The target is a DUF86 domain-containing protein from the Microgenomates group, and the sequence used here may be just one domain of it.

The binding site is mostly helical, with a few loop residues around it. Small and hydrophobic side chains make up its middle, while tyrosines and charged residues line its edges. The binder is a helical minibinder of 70 residues.

Target sequence: MAIDKNLIKAKLEELKTAIRKIENMDLTMEMILGDEDIQDLIDRRMQIAIESCIDISTHLSAGLELPRKEYASDVFLLLGENNILSNDIARKMAGAVGLRNILVHEYAEIDYKLAYSDLEAKLKDLKTFGRETIEFLEKH

Starting binder sequence: GVEMYKKAVQKVFKHNPGLKKWLENKGLPATDENLNKMAKFALKELGDDGKFTEKQVYKAILEFAAKVLQ

Modelled complex:
């Protein structure tokens, strides 16, 4: 297998750090809706977290020689189809790509309640992705 | 009309499958019923002169989602 485990572990540390930084803000929806500096900070940290997961998924797919996919969301679904990720986490991560794309679009005004009303659940999904990745690497 | 915008919404989801999945995970799947509702909302917001961009339709989908999921 042409998987660089050290690269993946470095990306997992980036993911863990981004999640910890979000959790340390101890955010409520009132804080997010009421403070543009908090909005900027959570947007950037969430973008970093999701991009770390995308980078991991792309590297896994390429190293396992899986079919190429044009869209990052489809790479996650492919990993689920190949039992690298559980199907539930694959679907959740495919949706996280959607959130990342919303966060980087210059012309879209972000509705912060829509984006982050499920923040705690989203962080749990990102953590589960990290755990399943580690489990895959330990078995292969 | 509505059919024009329904095709436009479908094109946004084809080009942005992450958006489609994100909304599905939040409880707004791209069923025919929901595509019709998104199309009607886009028609109301953007008008019926056929001068719209994919980005404008994308934005209308998000505005619709914000209203119905909150």
């Amino acid at each position: 297998m042409a998987i660089d485990k050290n690269l993946i572990k470095a990306k997992l540390e980036e993911l863990k750090t981004a999640i910890r930084k979000i959790e340390n803000m101890d955010l409520t929806m009132e804080m997010i809706l009421g403070d543009e500096d908090i909005q900027d900070l959570i947007d950037r940290r969430m973008q970093i977290a999701i991009e770390s997961c995308i980078d991991i998924s792309t590297h896994l797919s390429a190293g396992l020689e899986l079919p190429r996919k044009e869209y990052a969301s489809d790479v996650f679904l492919l990993l689920g189809e190949n039992n690298i990720l559980s199907n539930d986490i694959a679907r959740k991560m495919a949706g996280a790509v959607g959130l990342r794309n919303i966060l980087v679009h210059e012309y879209a005004e972000i509705d912060y309640k829509l984006a982050y009303s499920d923040l705690e659940a989203k962080l749990k999904d990102l953590k589960t992705f990290g755990r399943e990745t580690i489990e895959f690497l330990e078995k292969h | 009309g509505v059919e024009m915008y329904k095709k436009a919404v479908q094109k946004v989801f084809k080009h942005n499958p992450g958006l489609k999945k994100w909304l599905e995970n939040k409880g707004l799947p791209a069923t025919d019923e929901n595509l019709n509702k998104m199309a009607k909302f886009a028609l109301k917001e953007l008008g019926d002169d056929g001068k719209f961009t994919e980005k404008q339709v994308y934005k209308a989908i998000l505005e619709f989602a914000a209203k119905v999921l909150q």

All structures and outcomes here come from a structural model, so they are plausible predictions that have not been verified by measurement.

At the start, the binder uses its second and fourth helices. Helix 2 runs past target Y71, S73, R91 and A94 and lies over the patch formed by G95, L99, I102 and L114. Helix 4 and the binder's tail reach target I102, H105, Y107 and the stretch from D111 to L114. Each trial mutates the best binder so far, which I call the baseline, and is compared with it.

## Trial 1: Y58R

Binder Y58, on helix 4, rests against target H105. Y58R replaces its aromatic ring with a flexible, positively charged chain.

Against the target, the Y58R form is predicted to perform far worse than the baseline. The model finds no reliable bound arrangement, so there are no new contacts to read. My inference is that this spot prefers an uncharged, largely hydrophobic side chain and cannot easily accommodate arginine's charge. Y58 stays.

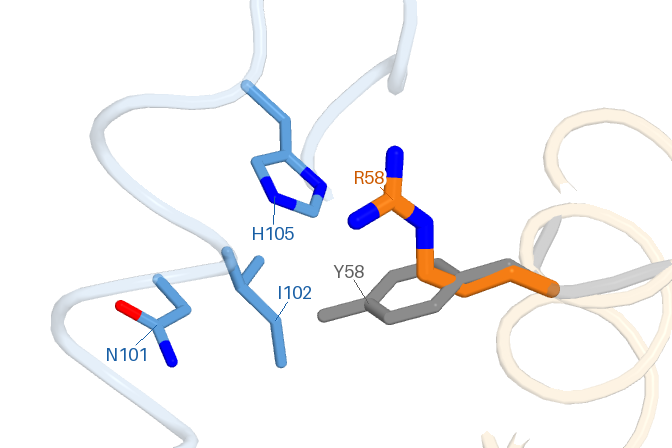
Y58R overlaid on the earlier design's pose near target N101, I102 and H105, with the old side chain in gray, the new one in orange and target residues in blue. These views use one predicted model apiece and draw its polar contacts as dashes; the text counts only contacts that most of the models share.

## Trial 2: H15N

Binder H15 sits on helix 1 and only grazes target Y71. H15N puts a smaller polar side chain there.

The prediction flags H15N as a possible no-op for affinity. N15 brushes Y71 just as lightly as the histidine does. Neither residue seems to bury enough surface against the target for the swap to matter, and the baseline keeps H15.

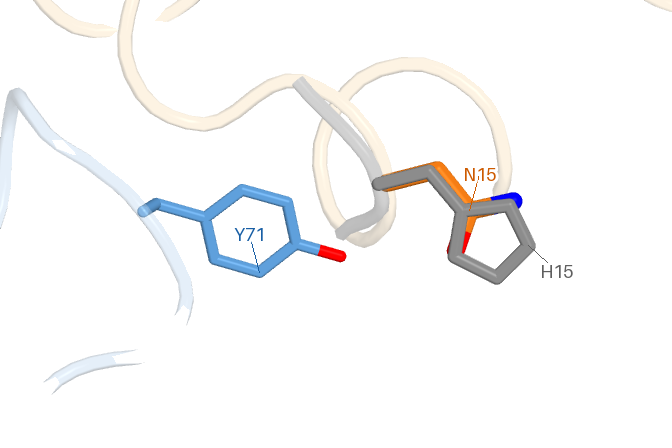
H15N beside target Y71.

## Trial 3: W22I

Binder W22, on helix 2, covers target G95, L99, I102, L114 and A115. W22I keeps the position hydrophobic but makes it smaller and branched close to the backbone.

As far as binding the target goes, W22I is predicted to be severely detrimental. The variant has no trustworthy docked pose. Glycine has no side chain, so target G95 leaves an open stretch of helix that a flat ring can lie on. Isoleucine probably has neither the shape nor the reach to cover it along with the surrounding hydrophobic residues. The mutation is dropped.

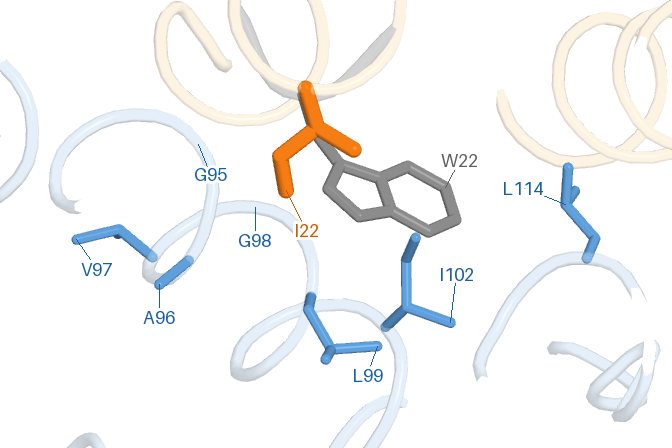
W22I superimposed on the earlier design's pose, with target G95, G98, L99, I102 and L114 among the residues shown.

## Trial 4: K55Y

Binder K55, on helix 4, lies against Y107 in a target loop. K55Y exchanges a long, positively charged chain for an aromatic ring.

Binding-wise, the K55Y variant is predicted to be badly impaired, and the model cannot place it on the target with confidence. Lysine can lay its methylene groups along a tyrosine while keeping its charged tip in water, and that particular fit may be what is lost. The contacts alone don't establish the cause. The baseline is unchanged.

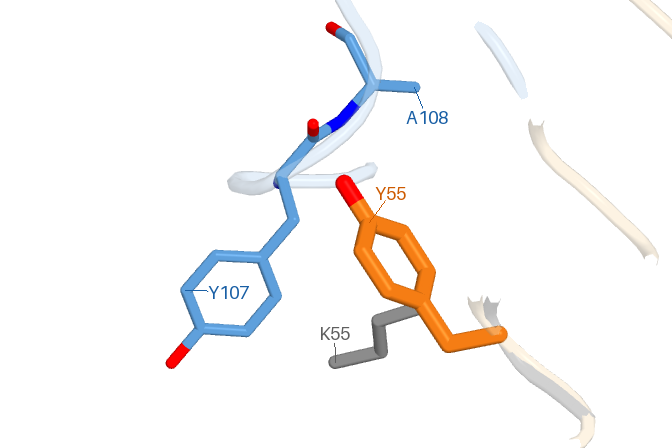
K55Y laid onto the earlier design's pose, next to target Y107 and A108.

## Trial 5: L69E

Binder L69, at the end of helix 4, makes a hydrophobic contact with target L114. L69E introduces a negative charge there.

After L69E, the binder is expected to hold on to the target far more loosely than the baseline does. No dependable pose comes out. A carboxylate is costly to pull out of water, and a leucine offers it nothing in return, so the likely problem is placing charge beside the hydrophobic patch. L69 is retained.

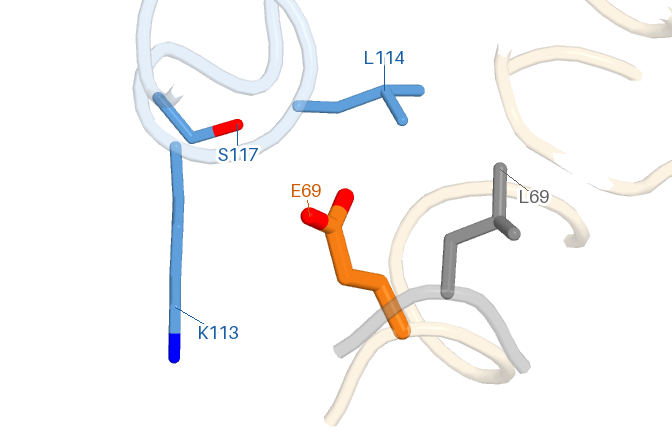
L69E near target K113, L114 and S117.

## Trial 6: P17Y

Binder P17, at the start of helix 2, sits against target Y71. P17Y replaces the compact proline with a much larger aromatic residue.

The model estimates that P17Y sharply diminishes binding, and it gives no convincing complex. Proline suits the first turn of a helix and packs well on aromatic rings. Tyrosine may lose both advantages, and could also disturb the backbone hydrogen bond from neighboring binder G18 to target S73. The proline stays.

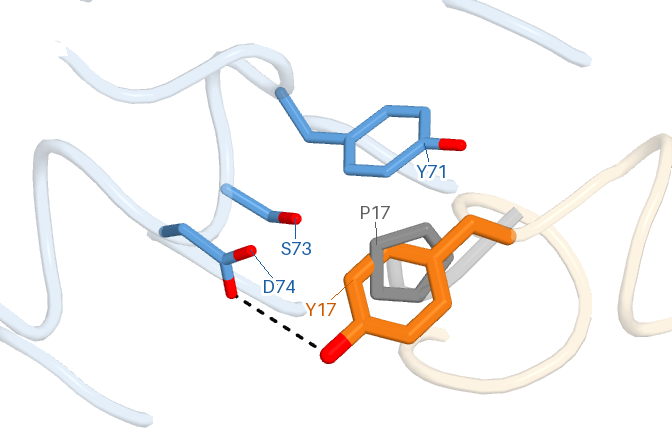
P17Y with target Y71, S73 and D74.

## Trial 7: K55E

K55E returns to the binder lysine that lies along target Y107, this time shortening the side chain and reversing its charge.

Against the target, the K55E form is predicted to do much worse than the baseline. Again, the binding mode is too uncertain to interpret. Glutamate offers less hydrocarbon to the tyrosine and has no positive tip, so it plausibly fails to reproduce lysine's fit. The mutation is not kept.

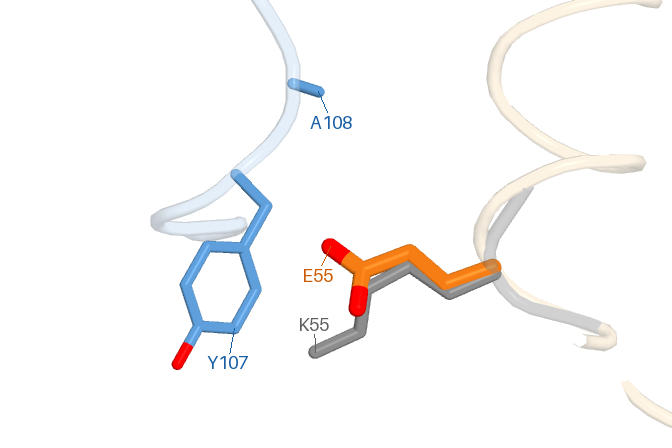
K55E overlaid on the earlier design's pose beside target Y107 and A108.

## Trial 8: K55Q

K55Q puts a neutral, polar amide in place of the same binder lysine against target Y107.

The computed flag on K55Q is a possible large loss of affinity, with no well-defined pose. Glutamine is neither bulky nor negative, so those features alone cannot account for the trouble at this position. Something about lysine itself appears to matter, and it remains in the baseline.

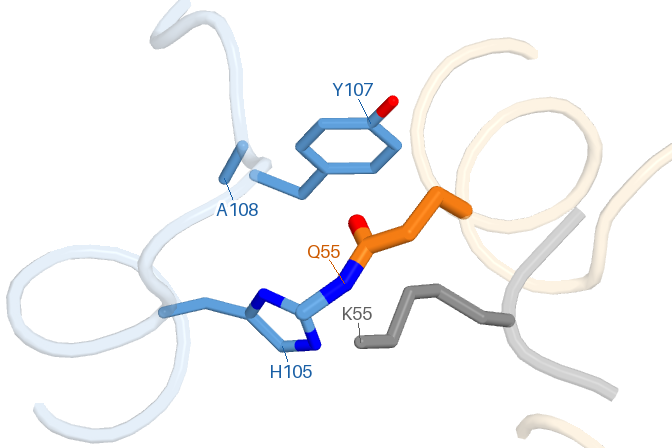
K55Q near target H105, Y107 and A108.

## Trial 9: K40E

Binder K40 is on helix 3 and has no persistent contact with the target. K40E flips its charge.

As far as binding the target goes, K40E is predicted to be beneficial. E40 also stays clear of the target, but binder K59 on helix 4 now leans on target Y107. Removing a positive charge from this lysine-rich binder might subtly change how its helices settle, though the contacts don't really explain the gain. K40E becomes the baseline.

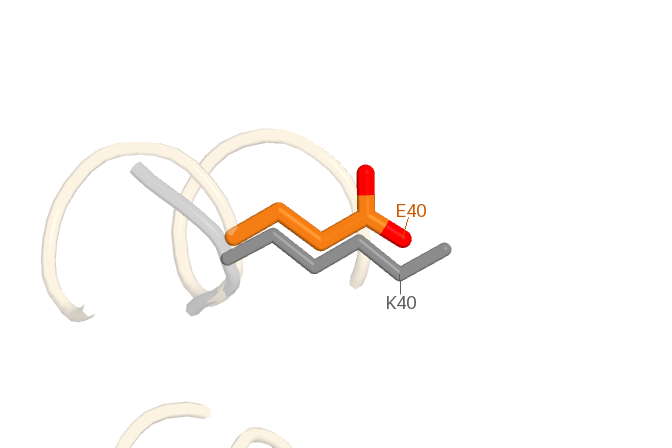
K40E, with no target residue close enough to be drawn.

## Trial 10: K55R

In the new baseline, binder K55 still rests on target Y107. K55R preserves the positive charge but carries it on a broader, flat guanidinium group.

Binding-wise, the K55R variant is predicted to be heavily impaired. It too lacks a credible docked structure, so positive charge is not sufficient. With tyrosine, glutamate, glutamine and arginine all faring poorly, I infer a need for lysine's slender shape and charge together, although a contact with Y107 hardly explains such strictness. K55 stays.

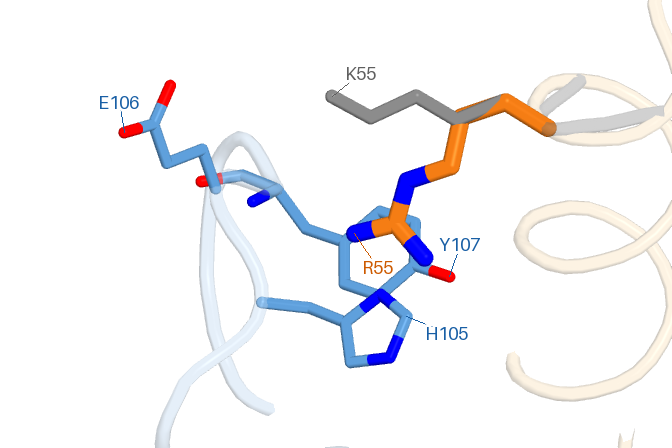
K55R superimposed on the earlier design's pose, near target H105, E106 and Y107.

## Trial 11: W22F

Binder W22 spans target G95, L99, I102, L114 and A115. W22F reduces it to a single aromatic ring.

After W22F, the binder is expected to grip the target more tightly than the baseline does. F22 keeps the contacts with G95, L99, I102 and L114, gives up A115 and picks up G98. Binder L69 also comes away from target L114, which suggests that the L69E penalty has more to do with added charge than with a lost contact.

The smaller ring probably sits more snugly on the surface left open by the target's glycines. Taken with W22I, this points to a preference for a flat aromatic over a branched aliphatic side chain. W22F is carried forward alongside K40E.

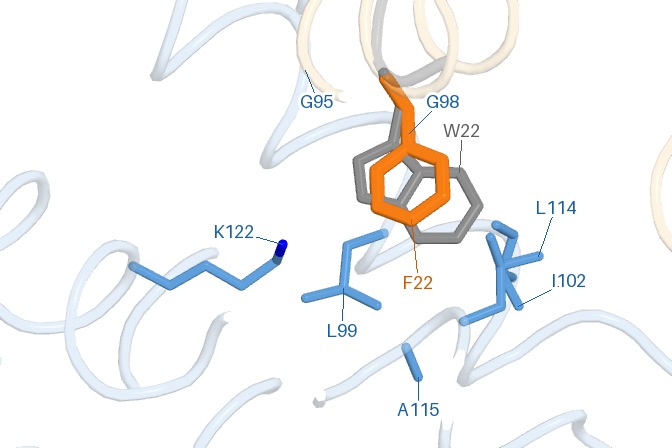
W22F with nearby target residues, including G95, G98, L99, I102 and L114.

## Trial 12: K21Y

Binder K21, on helix 2, touches target L77 and A94 in the current baseline. K21Y swaps its charged chain for an aromatic ring.

The model estimates that K21Y boosts binding. Y21 retains L77 and A94 and also presses against S73. A broad ring likely covers this mostly nonpolar surface better than a thin lysine does, while its hydroxyl can tolerate exposure to water. The baseline is now K21Y/W22F/K40E.

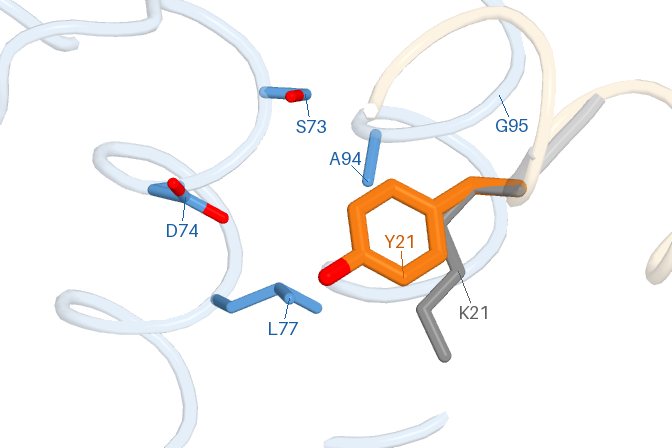
K21Y beside target S73, D74, L77, A94 and G95.

## Trial 13: Y58M

Binder Y58 now rests on target Y107 instead of H105. Y58M substitutes a flexible hydrophobic chain for the ring.

Against the target, the Y58M form is predicted to perform on a par with the baseline. M58 still meets Y107. Binder N16 and L19 also come to lie against Y107, with L19 adding a backbone hydrogen bond, while binder L62 loses its contact with target I102.

These shifts may roughly cancel. Methionine's tolerance, set against the arginine result in the earlier background, suggests that hydrophobic character matters more here than aromaticity. With no clear gain, Y58 is kept.

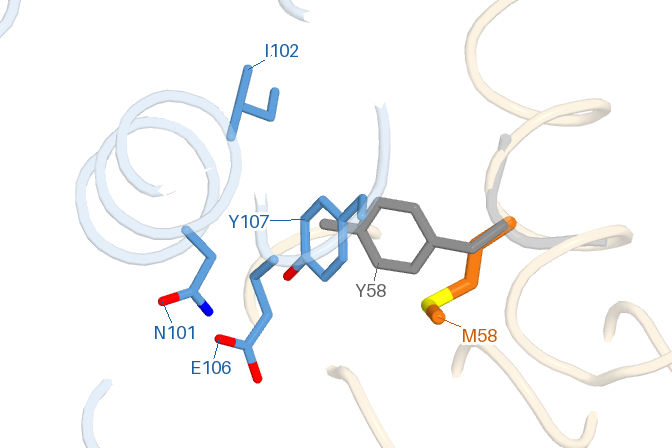
Y58M near target N101, I102, E106 and Y107.

## Trial 14: Y21D

Binder Y21 covers target S73, L77 and A94. Y21D replaces it with a short, acidic side chain.

The prediction flags Y21D as a possible affinity loss. D21 reaches only A94, leaving S73 and L77 uncovered, and its charge may also sit poorly near target D74. The order of tyrosine over lysine, and tyrosine over aspartate, fits the idea that this position rewards nonpolar coverage. Y21 stays.

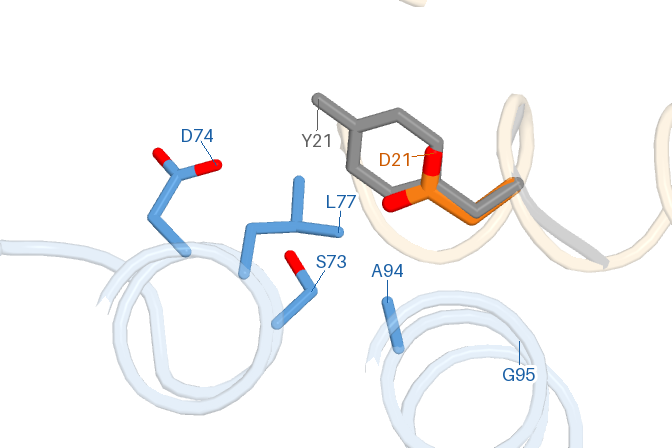
Y21D with target S73, D74, L77, A94 and G95.

## Trial 15: E40K

Binder E40, on helix 3, makes no lasting contact with the target. E40K restores the original lysine, now in the presence of Y21 and F22.

As far as binding the target goes, E40K is predicted to be neutral. K40 likewise stays out of the interface. The earlier benefit of glutamate therefore seems to depend on the background, perhaps mattering less once helix 2 fits better. The baseline keeps E40.

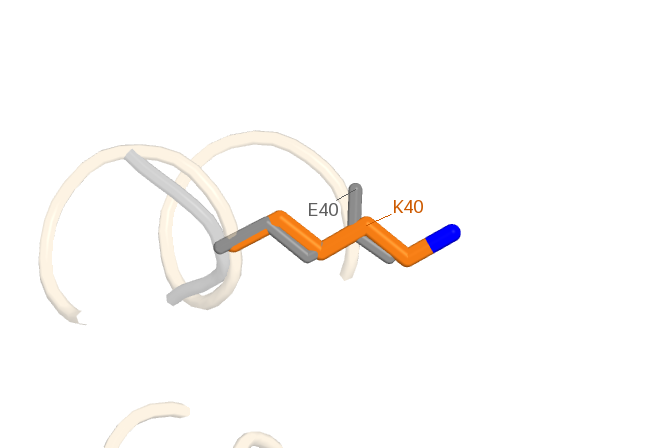
E40K, with no target residue near enough to be shown.

## Trial 16: K26A

Binder K26, on helix 2, lies against target L114, hydrogen bonds to its backbone and forms a salt bridge with D118. It is also close to the positive charge of target K122. K26A cuts the side chain back to a methyl group.

Binding-wise, the K26A variant is predicted to be essentially unchanged, even though A26 has no stable contact with the target. The lysine's favorable interactions may be offset by repulsion from K122 and the cost of partly desolvating its charge. A salt bridge that looks good in a structure can contribute little overall. K26 remains.

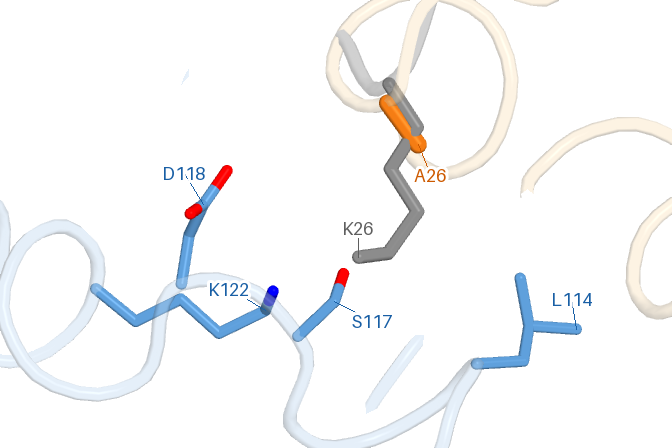
K26A near target L114, S117, D118 and K122.

## Trial 17: A66G

Binder A66, on helix 4, only skims target D111 and L114 in this baseline. A66G removes its methyl group.

After A66G, the binder is expected to hold on to the target about as tightly as the baseline does. G66 stays in the same marginal contact with both residues. The methyl apparently adds little, and any cost of putting glycine in the helix doesn't show in the comparison. The mutation is not adopted.

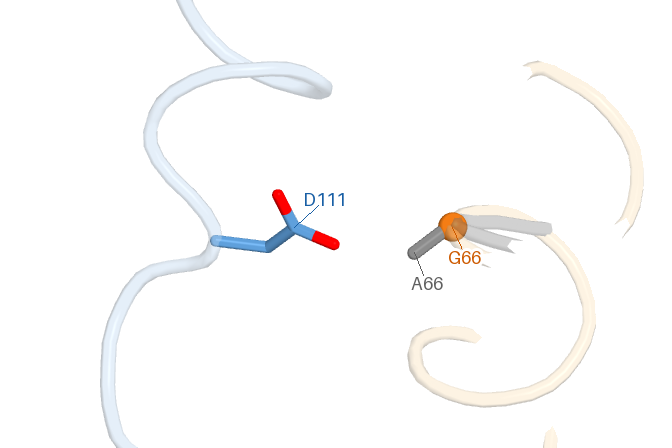
A66G next to target D111.

## The resulting design

The best design is K21Y/W22F/K40E. It is predicted to bind far better than the starting sequence, and its interface is modelled with confidence.

Final binder sequence: GVEMYKKAVQKVFKHNPGLKYFLENKGLPATDENLNKMAEFALKELGDDGKFTEKQVYKAILEFAAKVLQ

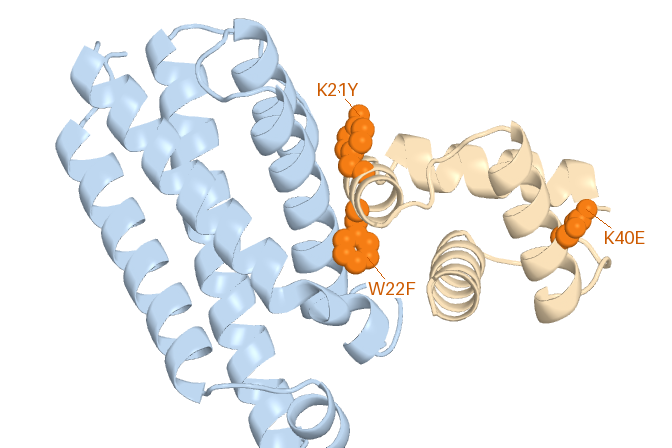
The whole final complex, with the target in pale blue, the binder in pale orange and the side chains that differ from the start as orange spheres.

## What this target wants from a binder

The predictions favor a pair of aromatic residues on binder helix 2. Position 22 needs a flat ring over target G95, G98, L99, I102 and L114, with phenylalanine ahead of tryptophan and isoleucine a poor substitute. Position 21 does best with tyrosine covering target S73, L77 and A94, ahead of either lysine or aspartate. Binder P17 against target Y71 is worth preserving. Binder G18 and N25 supply hydrogen bonds to target S73 and R91, though neither was varied.

On helix 4, the model favors lysine specifically at position 55 and a hydrophobic residue such as tyrosine or methionine at 58, both against target Y107. Binder L62 and A65, also untested, rest on target I102 and L114 in the final design. Binder positions 15, 26 and 66 tolerate the smaller residues tried, and position 40 accepts either charge once Y21 and F22 are present.

The changes the predictions argue against are tyrosine at 17, aspartate at 21, isoleucine at 22, any of the tested replacements for K55, arginine at 58 and glutamate at 69. Overall, they favor close-fitting rings on the target's shallow nonpolar surface, with new charges kept away from it.